# Mutating a helical minibinder against a bacterial AAA family ATPase

The site on this bacterial AAA family ATPase sets a patch of phenylalanine, leucine, isoleucine and valine among both acidic and basic side chains. The chemical problem is to cover that greasy surface without stranding the charges around it.

Target sequence: MNIRIPKFSLVVLIGAAGCGKSTFARKHFRATEILSSDFFRSLITDDENDISASGDAFELLYDVAEKRLKRGKLTVSDATNVKREQRKQLLQIAERYDCPSVAIVFNFPEEICQERNQVRTYRTVPVHAISNQMKNLRHSLQTLKDEGFKGVYILSSPTETDQVTVERDEGGTPGTHRT

Starting binder, 70 residues: MSKEDDDSEDNEIQYELLMALLRHLVRMYPSTGKLHGKGDSEESRERKEKLVDAIMEIMERMDEVEKRAQ

Predicted starting complex, target first:
Amino acid sequence: MNIRIPKFSLVVLIGAAGCGKSTFARKHFRATEILSSDFFRSLITDDENDISASGDAFELLYDVAEKRLKRGKLTVSDATNVKREQRKQLLQIAERYDCPSVAIVFNFPEEICQERNQVRTYRTVPVHAISNQMKNLRHSLQTLKDEGFKGVYILSSPTETDQVTVERDEGGTPGTHRT
Amino acid sequence: MSKEDDDSEDNEIQYELLMALLRHLVRMYPSTGKLHGKGDSEESRERKEKLVDAIMEIMERMDEVEKRAQ
Repeated sequence: MNIRIPKFSLVVLIGAAGCGKSTFARKHFRATEILSSDFFRSLITDDENDISASGDAFELLYDVAEKRLKRGKLTVSDATNVKREQRKQLLQIAERYDCPSVAIVFNFPEEICQERNQVRTYRTVPVHAISNQMKNLRHSLQTLKDEGFKGVYILSSPTETDQVTVERDEGGTPGTHRT
Repeated sequence: MSKEDDDSEDNEIQYELLMALLRHLVRMYPSTGKLHGKGDSEESRERKEKLVDAIMEIMERMDEVEKRAQ
């Protein structure tokens, strides 16, 4: 699959923990382009289970995203983004700076996400958290087309994901009229 | 020690120092919820903006150090 994005865009990664969002991001984007909620959370607190640190992590993520988009810089949101409210906040920021947004969805079978999460040796998310994220993802798939993304790309397997190429275009999203 | 070993140790030390500074700056980020952020003065907003700028600068320097180590 060839994913085409504007050179100036907000890329919203969408998927449960364990689906490989961070690996995909590091393969296709620069470290400074990637805003990871897990990374910011790990800096804020020594206790990764501190719920208040999650709110602080997202506020910092939004502040950094806004400054990047104001400066015309491509920005990638590396978080689950499986809740519409979270995506809406990102899209509102992008809209303020006339920045098109693209969604890349990791719609893998839950079993794959659970297996990958357990193999991640130092930072595992509880099984019920992934199940809840998968439920939210399924709901989100029904609404993504109406949320204002210029393009929505759905990846259905790790094999398909490994074969992705990302190209940065000057203009609009050529695939928006097809499906 | 060879020059390559010295360079590798210097890059590792630089990265660890940058990470420690980044953690310190991020922990100064005053975000305890919407109630605490409401009614902030213009000066408080400017300090928060400067802090975010510093965080972003440190992240850029960490990226540069990582690239040298590759």

All structures and effects on binding described here are computed rather than measured.

## Step 1: L22K and M56V

L22K with M56V is predicted to weaken binding greatly. Binder Leu22, in the first helix, rests against target Phe39 and Leu43, while binder Met56, in the second, lies on target Val64 and Lys67. The mutant docks differently, with its new lysine beside target Ser42 and Leu43 and its valine reaching only target Lys67. Both mutations plausibly cost hydrophobic contact, and the starting design stays.

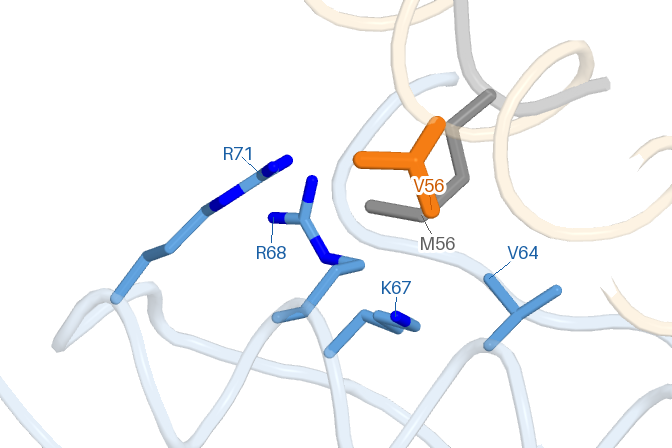
M56V near target Val64, Lys67, Arg68 and Arg71, with the old side chain gray, the new one orange and target residues blue. These views use one predicted model apiece and draw its polar contacts as dashes; the discussion ignores those that don't recur across predictions.

## Step 2: R23Y and Y29W

R23Y and Y29W together are computed to be unfavorable. Binder Arg23 hydrogen-bonds to the backbone of target Ser42, whereas tyrosine merely grazes target Leu43. Binder Tyr29 lies across target Glu59, Leu60 and Asp63, bonding to the Glu59 backbone and to Asp63. Tryptophan, larger and without a hydroxyl, finds no lasting partner. The binder shifts, and new contacts with target Arg26 and Lys27 apparently fail to compensate.

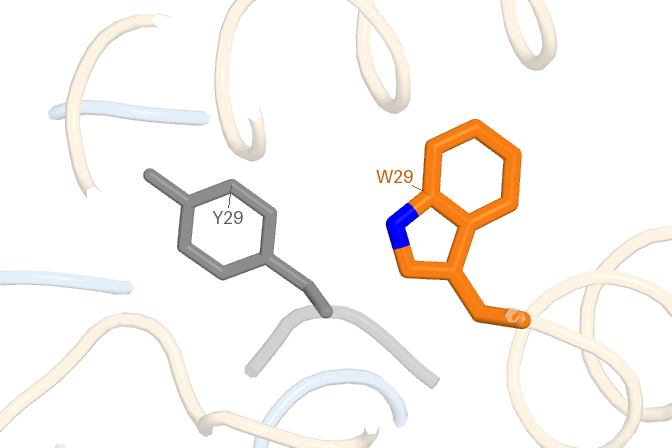
Y29W, with the old binder laid onto the new pose and no target residue close enough to draw.

## Step 3: M56W and E60L

M56W plus E60L is expected to hurt badly. Binder Met56 and Glu60 originally meet target Val64, Lys67 and Thr32, but the mutant cannot be placed reliably. A rigid indole may not fit where flexible methionine does, or leucine may suit the polar surroundings of target Thr32 poorly.

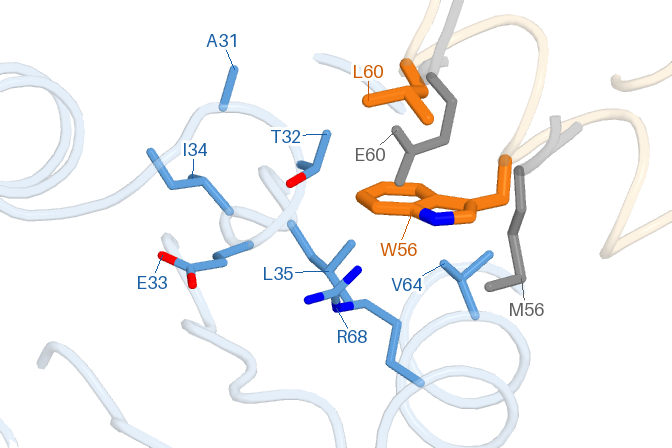
M56W and E60L near target Thr32, Leu35, Val64 and Arg68.

## Step 4: V52K and D63Q

With V52K and D63Q, predicted affinity decreases sharply. Binder Val52 normally nestles against target Asp63, Val64 and Lys67, and the binder's own Asp63 forms a salt bridge with target Arg30. No dependable complex emerges. Lysine would put a positive charge beside target Lys67, and neutral glutamine would forfeit the salt bridge, so either could be responsible.

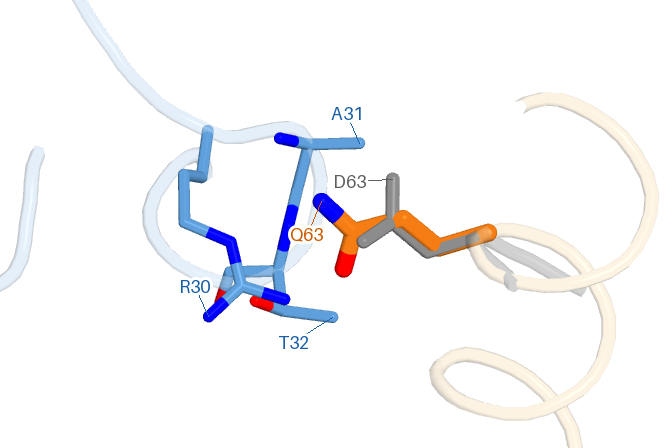
D63Q laid onto the earlier design's pose, near target Arg30, Ala31 and Thr32.

## Step 5: L22E and K67Q

The pair L22E and K67Q is predicted to be very harmful. Replacing binder Lys67 should relieve repulsion from target Arg30, but Glu22 would bring a carboxylate against target Phe39 and Leu43, and the docking becomes uncertain. Together with step 1, this suggests that binder position 22 tolerates neither charge, probably because stripping water from a charged group is costly.

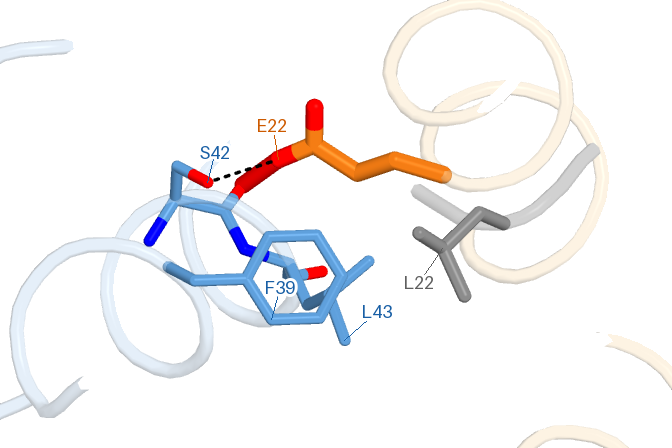
L22E near target Phe39, Ser42 and Leu43.

## Step 6: E49G and M56P

E49G with M56P is computed to be strongly unfavorable. Binder Glu49 and Met56 both touch target Lys67, while the mutant has no trustworthy binding geometry. Glycine is very flexible and proline lacks a backbone NH, so either could destabilize the second helix.

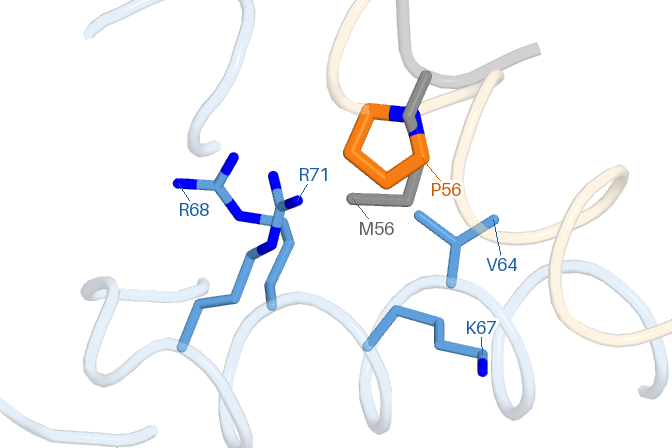
M56P near target Val64, Lys67, Arg68 and Arg71.

## Step 7: R27H and E49S

R27H and E49S are predicted to be harmless but bring no gain, so the starting design remains the best design so far. Binder His27 keeps arginine's hydrogen bonds to the backbone of target Leu43 and Ile44. It loses the salt bridge to target Asp46, which binder Arg23 takes over. Binder Ser49 hydrogen-bonds to target Lys67, where glutamate only rested against it. These exchanges seem to balance.

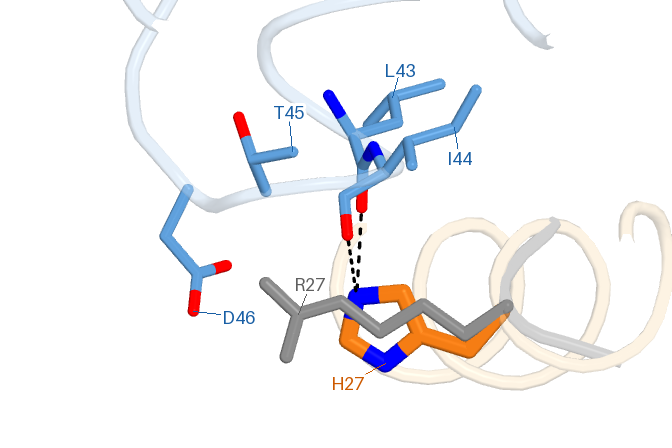
R27H near target Leu43, Ile44, Thr45 and Asp46.

## Step 8: S44L and M59R

S44L with M59R is predicted to strengthen binding, and both are carried forward. Binder position 44 makes no persistent target contact before or after. Binder Met59 leans on target Phe40, whereas Arg59 hydrogen-bonds to the backbone of target Ala31, Thr32 and Ile34. Arginine's donor-rich tip suits exposed carbonyls, which may outweigh its closeness to positive target Arg68.

Elsewhere, binder His36 gains contact with target Tyr62 and Ile93, and binder Gly33 bonds to target Glu59 as binder Tyr29 loses its bond there. M59R is the likelier contributor, although it is not tested alone.

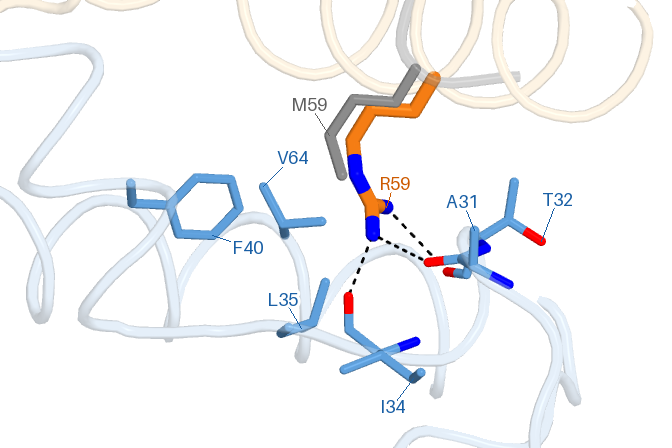
M59R near target Ala31, Thr32, Ile34 and Phe40.

## Step 9: Y29N and K67L

Y29N and K67L are expected to hurt severely relative to the new best design so far. The mutant has no reliable placement. Asparagine is probably too short to reproduce the contacts of binder Tyr29 with target Glu59, Leu60 and Asp63. Leucine removes the binder's positive charge near target Arg30, but any benefit is hidden.

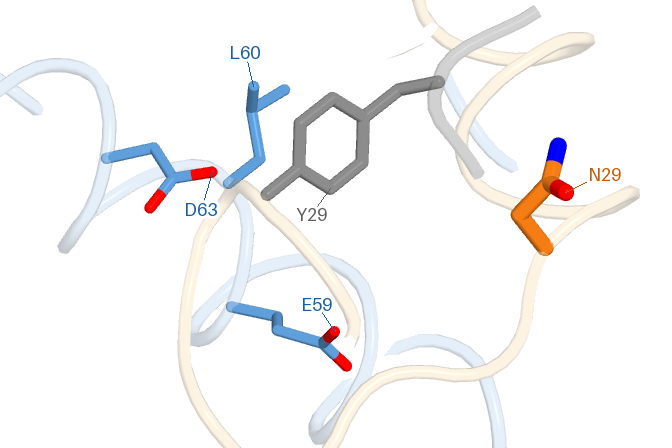
Y29N laid onto the earlier design's pose, near target Glu59, Leu60 and Asp63.

## Step 10: P30V and E49S

With P30V and E49S, predicted affinity increases, and both join the best design so far. Binder Pro30 only brushes target Glu59, while Val30 settles against target Ile44 and Asp56. Binder position 49 trades what is now a salt bridge to target Lys67 for a hydrogen bond, and binder Tyr29 regains its bond to the target Glu59 backbone.

Valine may help by extending the hydrophobic face and restoring a backbone NH. The neutral result involving E49S in step 7 also points toward P30V, without isolating it.

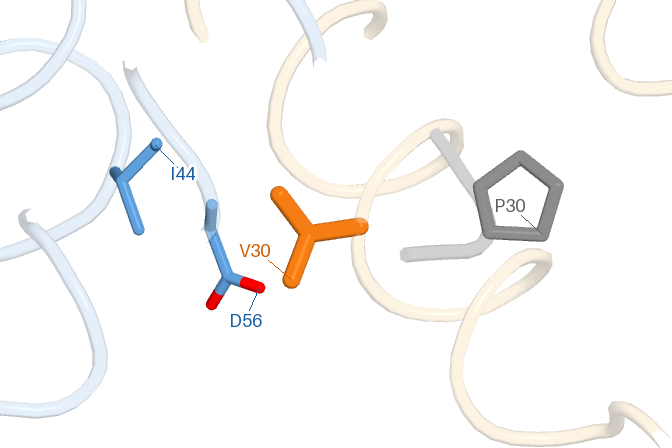
P30V near target Ile44 and Asp56.

## Step 11: M1N and K67R

M1N and K67R leave predicted affinity about the same and are not kept. Binder position 1 stays out of the interface. Binder Arg67 adds contact with target Arg30 but, like lysine, faces it with the same charge.

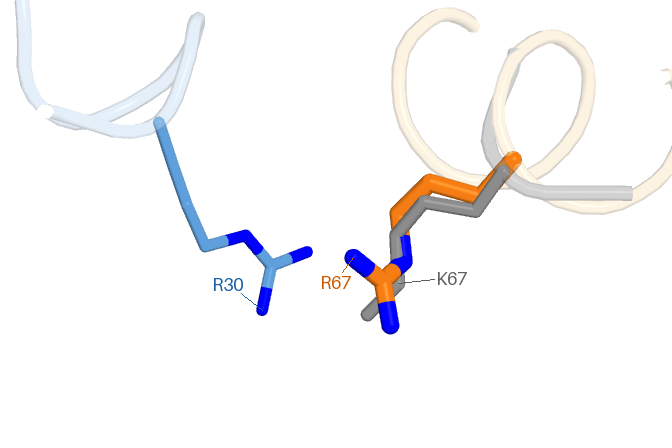
K67R near target Arg30.

## Step 12: G37R and K67R

G37R with K67R is computed to be roughly neutral, and neither is retained. Unlike glycine, binder Arg37 reaches from its loop to form salt bridges with target Asp56 and Glu59, while binder Arg67 still faces target Arg30. The added bridges bring no evident gain, perhaps because ordering a flexible loop offsets them.

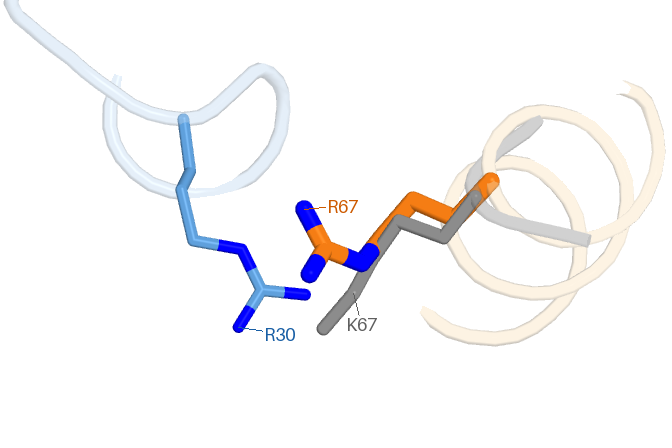
K67R beside target Arg30.

## Step 13: V52N and M56V

V52N and M56V are predicted to weaken binding. Binder Asn52 keeps valine's neighbors and adds a hydrogen bond to the backbone of target Asp63, but sets a polar amide by target Val64. Binder Val56 keeps only target Lys67, losing methionine's reach to Val64 and Arg68. Poorer nonpolar cover of target Val64 is a plausible cause.

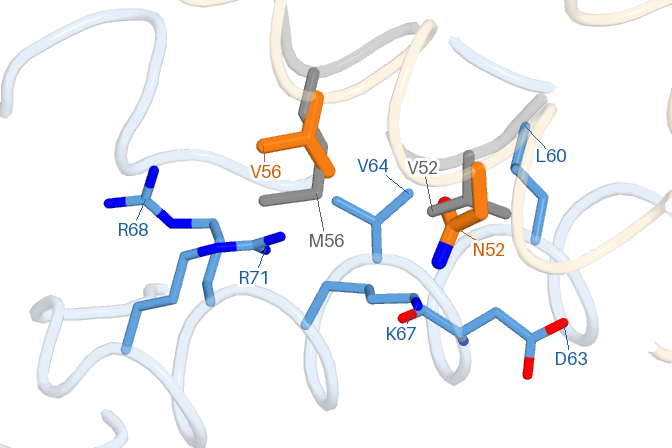
V52N and M56V near target Asp63, Val64, Lys67 and Arg68.

## Step 14: G33V and K67R

G33V plus K67R is expected to make little difference and is set aside. Binder Val33 only skims target Glu59, where glycine now has no regular contact, and binder Arg67 preserves the like-charge pairing with target Arg30. Binder Lys48 switches its salt bridge from target Glu59 to Asp63, seemingly an even trade.

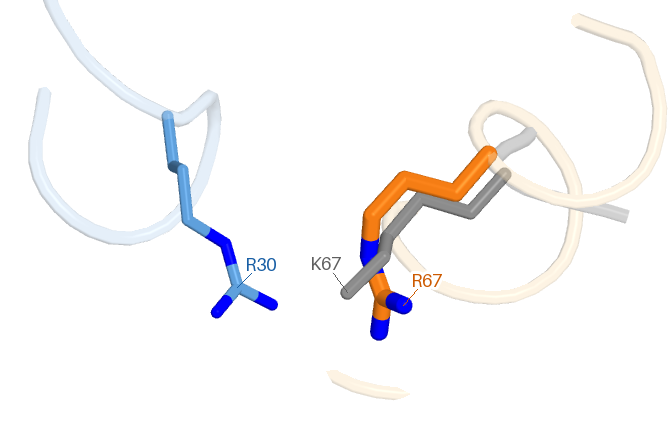
K67R with target Arg30.

## Step 15: R27A and D53P

R27A with D53P is predicted to be highly harmful. Binder Ala27 loses the bonds to the backbone of target Leu43 and Ile44 that both arginine and histidine supply. Binder Pro53 gives up aspartate's salt bridges to target Lys67 and Arg71. It may also distort the helix, which would fit binder Arg59 losing hold of target Thr32.

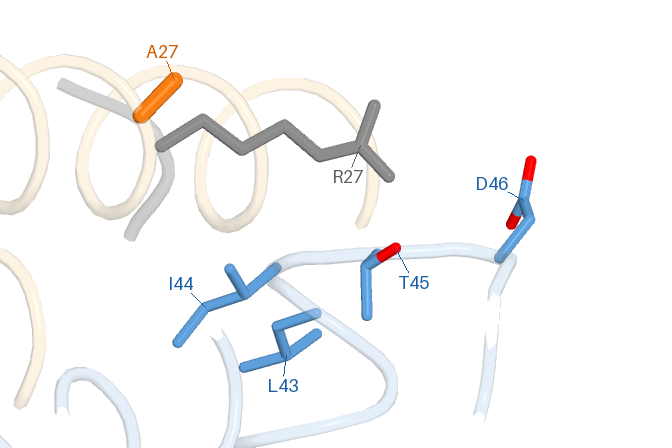
R27A near target Leu43, Ile44, Thr45 and Asp46.

## Step 16: D53E and E66A

D53E and E66A are predicted to be harmless, without enough change to be adopted. Binder Glu53 preserves the salt bridges to target Lys67 and Arg71, suggesting that charge matters more here than length. Binder Ala66 gives up only a faint touch on target Ala31.

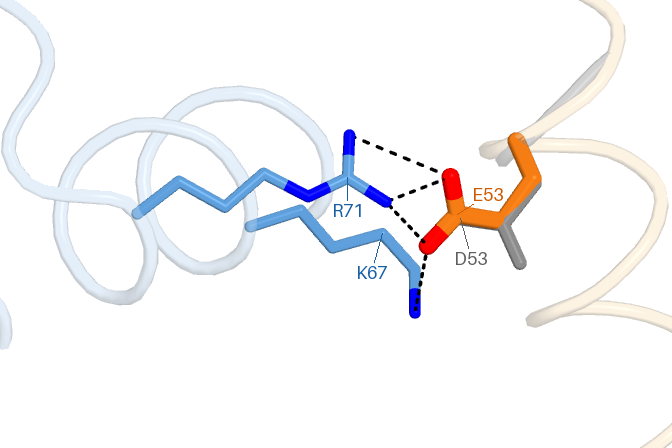
D53E near target Lys67 and Arg71.

## The final design

The best design overall carries S44L, M59R, P30V and E49S. It is computed to be far more favorable than the start, with a confidently predicted interface.

Final sequence: MSKEDDDSEDNEIQYELLMALLRHLVRMYVSTGKLHGKGDSEELRERKSKLVDAIMEIRERMDEVEKRAQ

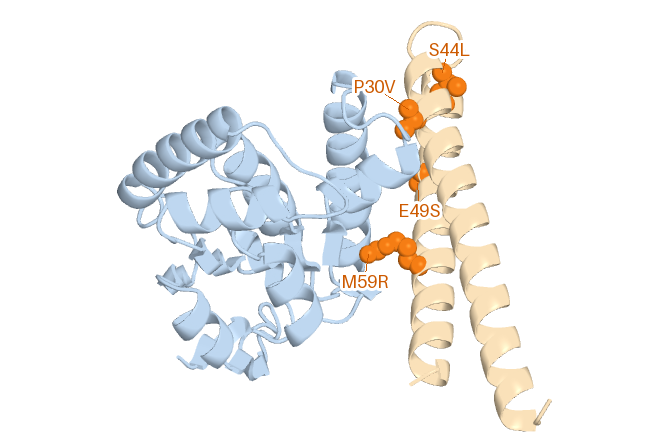
The whole final complex, with the target pale blue, the binder pale orange and side chains that differ from the start as orange spheres.

## What this target wants from a binder

Because the mutations come in pairs, preferences at single positions are inferences. The predictions favor a nonpolar center, with binder Met19, Leu22, Val26 and Val30 covering target Phe39, Leu43, Ile44 and Leu60, and binder Val52 and the long, flexible Met56 covering target Val64. Binder Tyr29 supplies both a ring for packing and a hydroxyl for hydrogen bonding.

Around that center, they favor side chains that donate hydrogen bonds to the target backbone: arginine or histidine at binder position 27 and arginine at 59. They also favor acids at binder position 53, facing target Lys67 and Arg71, and at binder position 63, facing target Arg30. Serine serves at binder position 49.

The predictions argue against charge at binder position 22, polar groups at 52, tryptophan or asparagine at 29, alanine at 27, shorter or bulkier residues at 56, and proline within the second helix.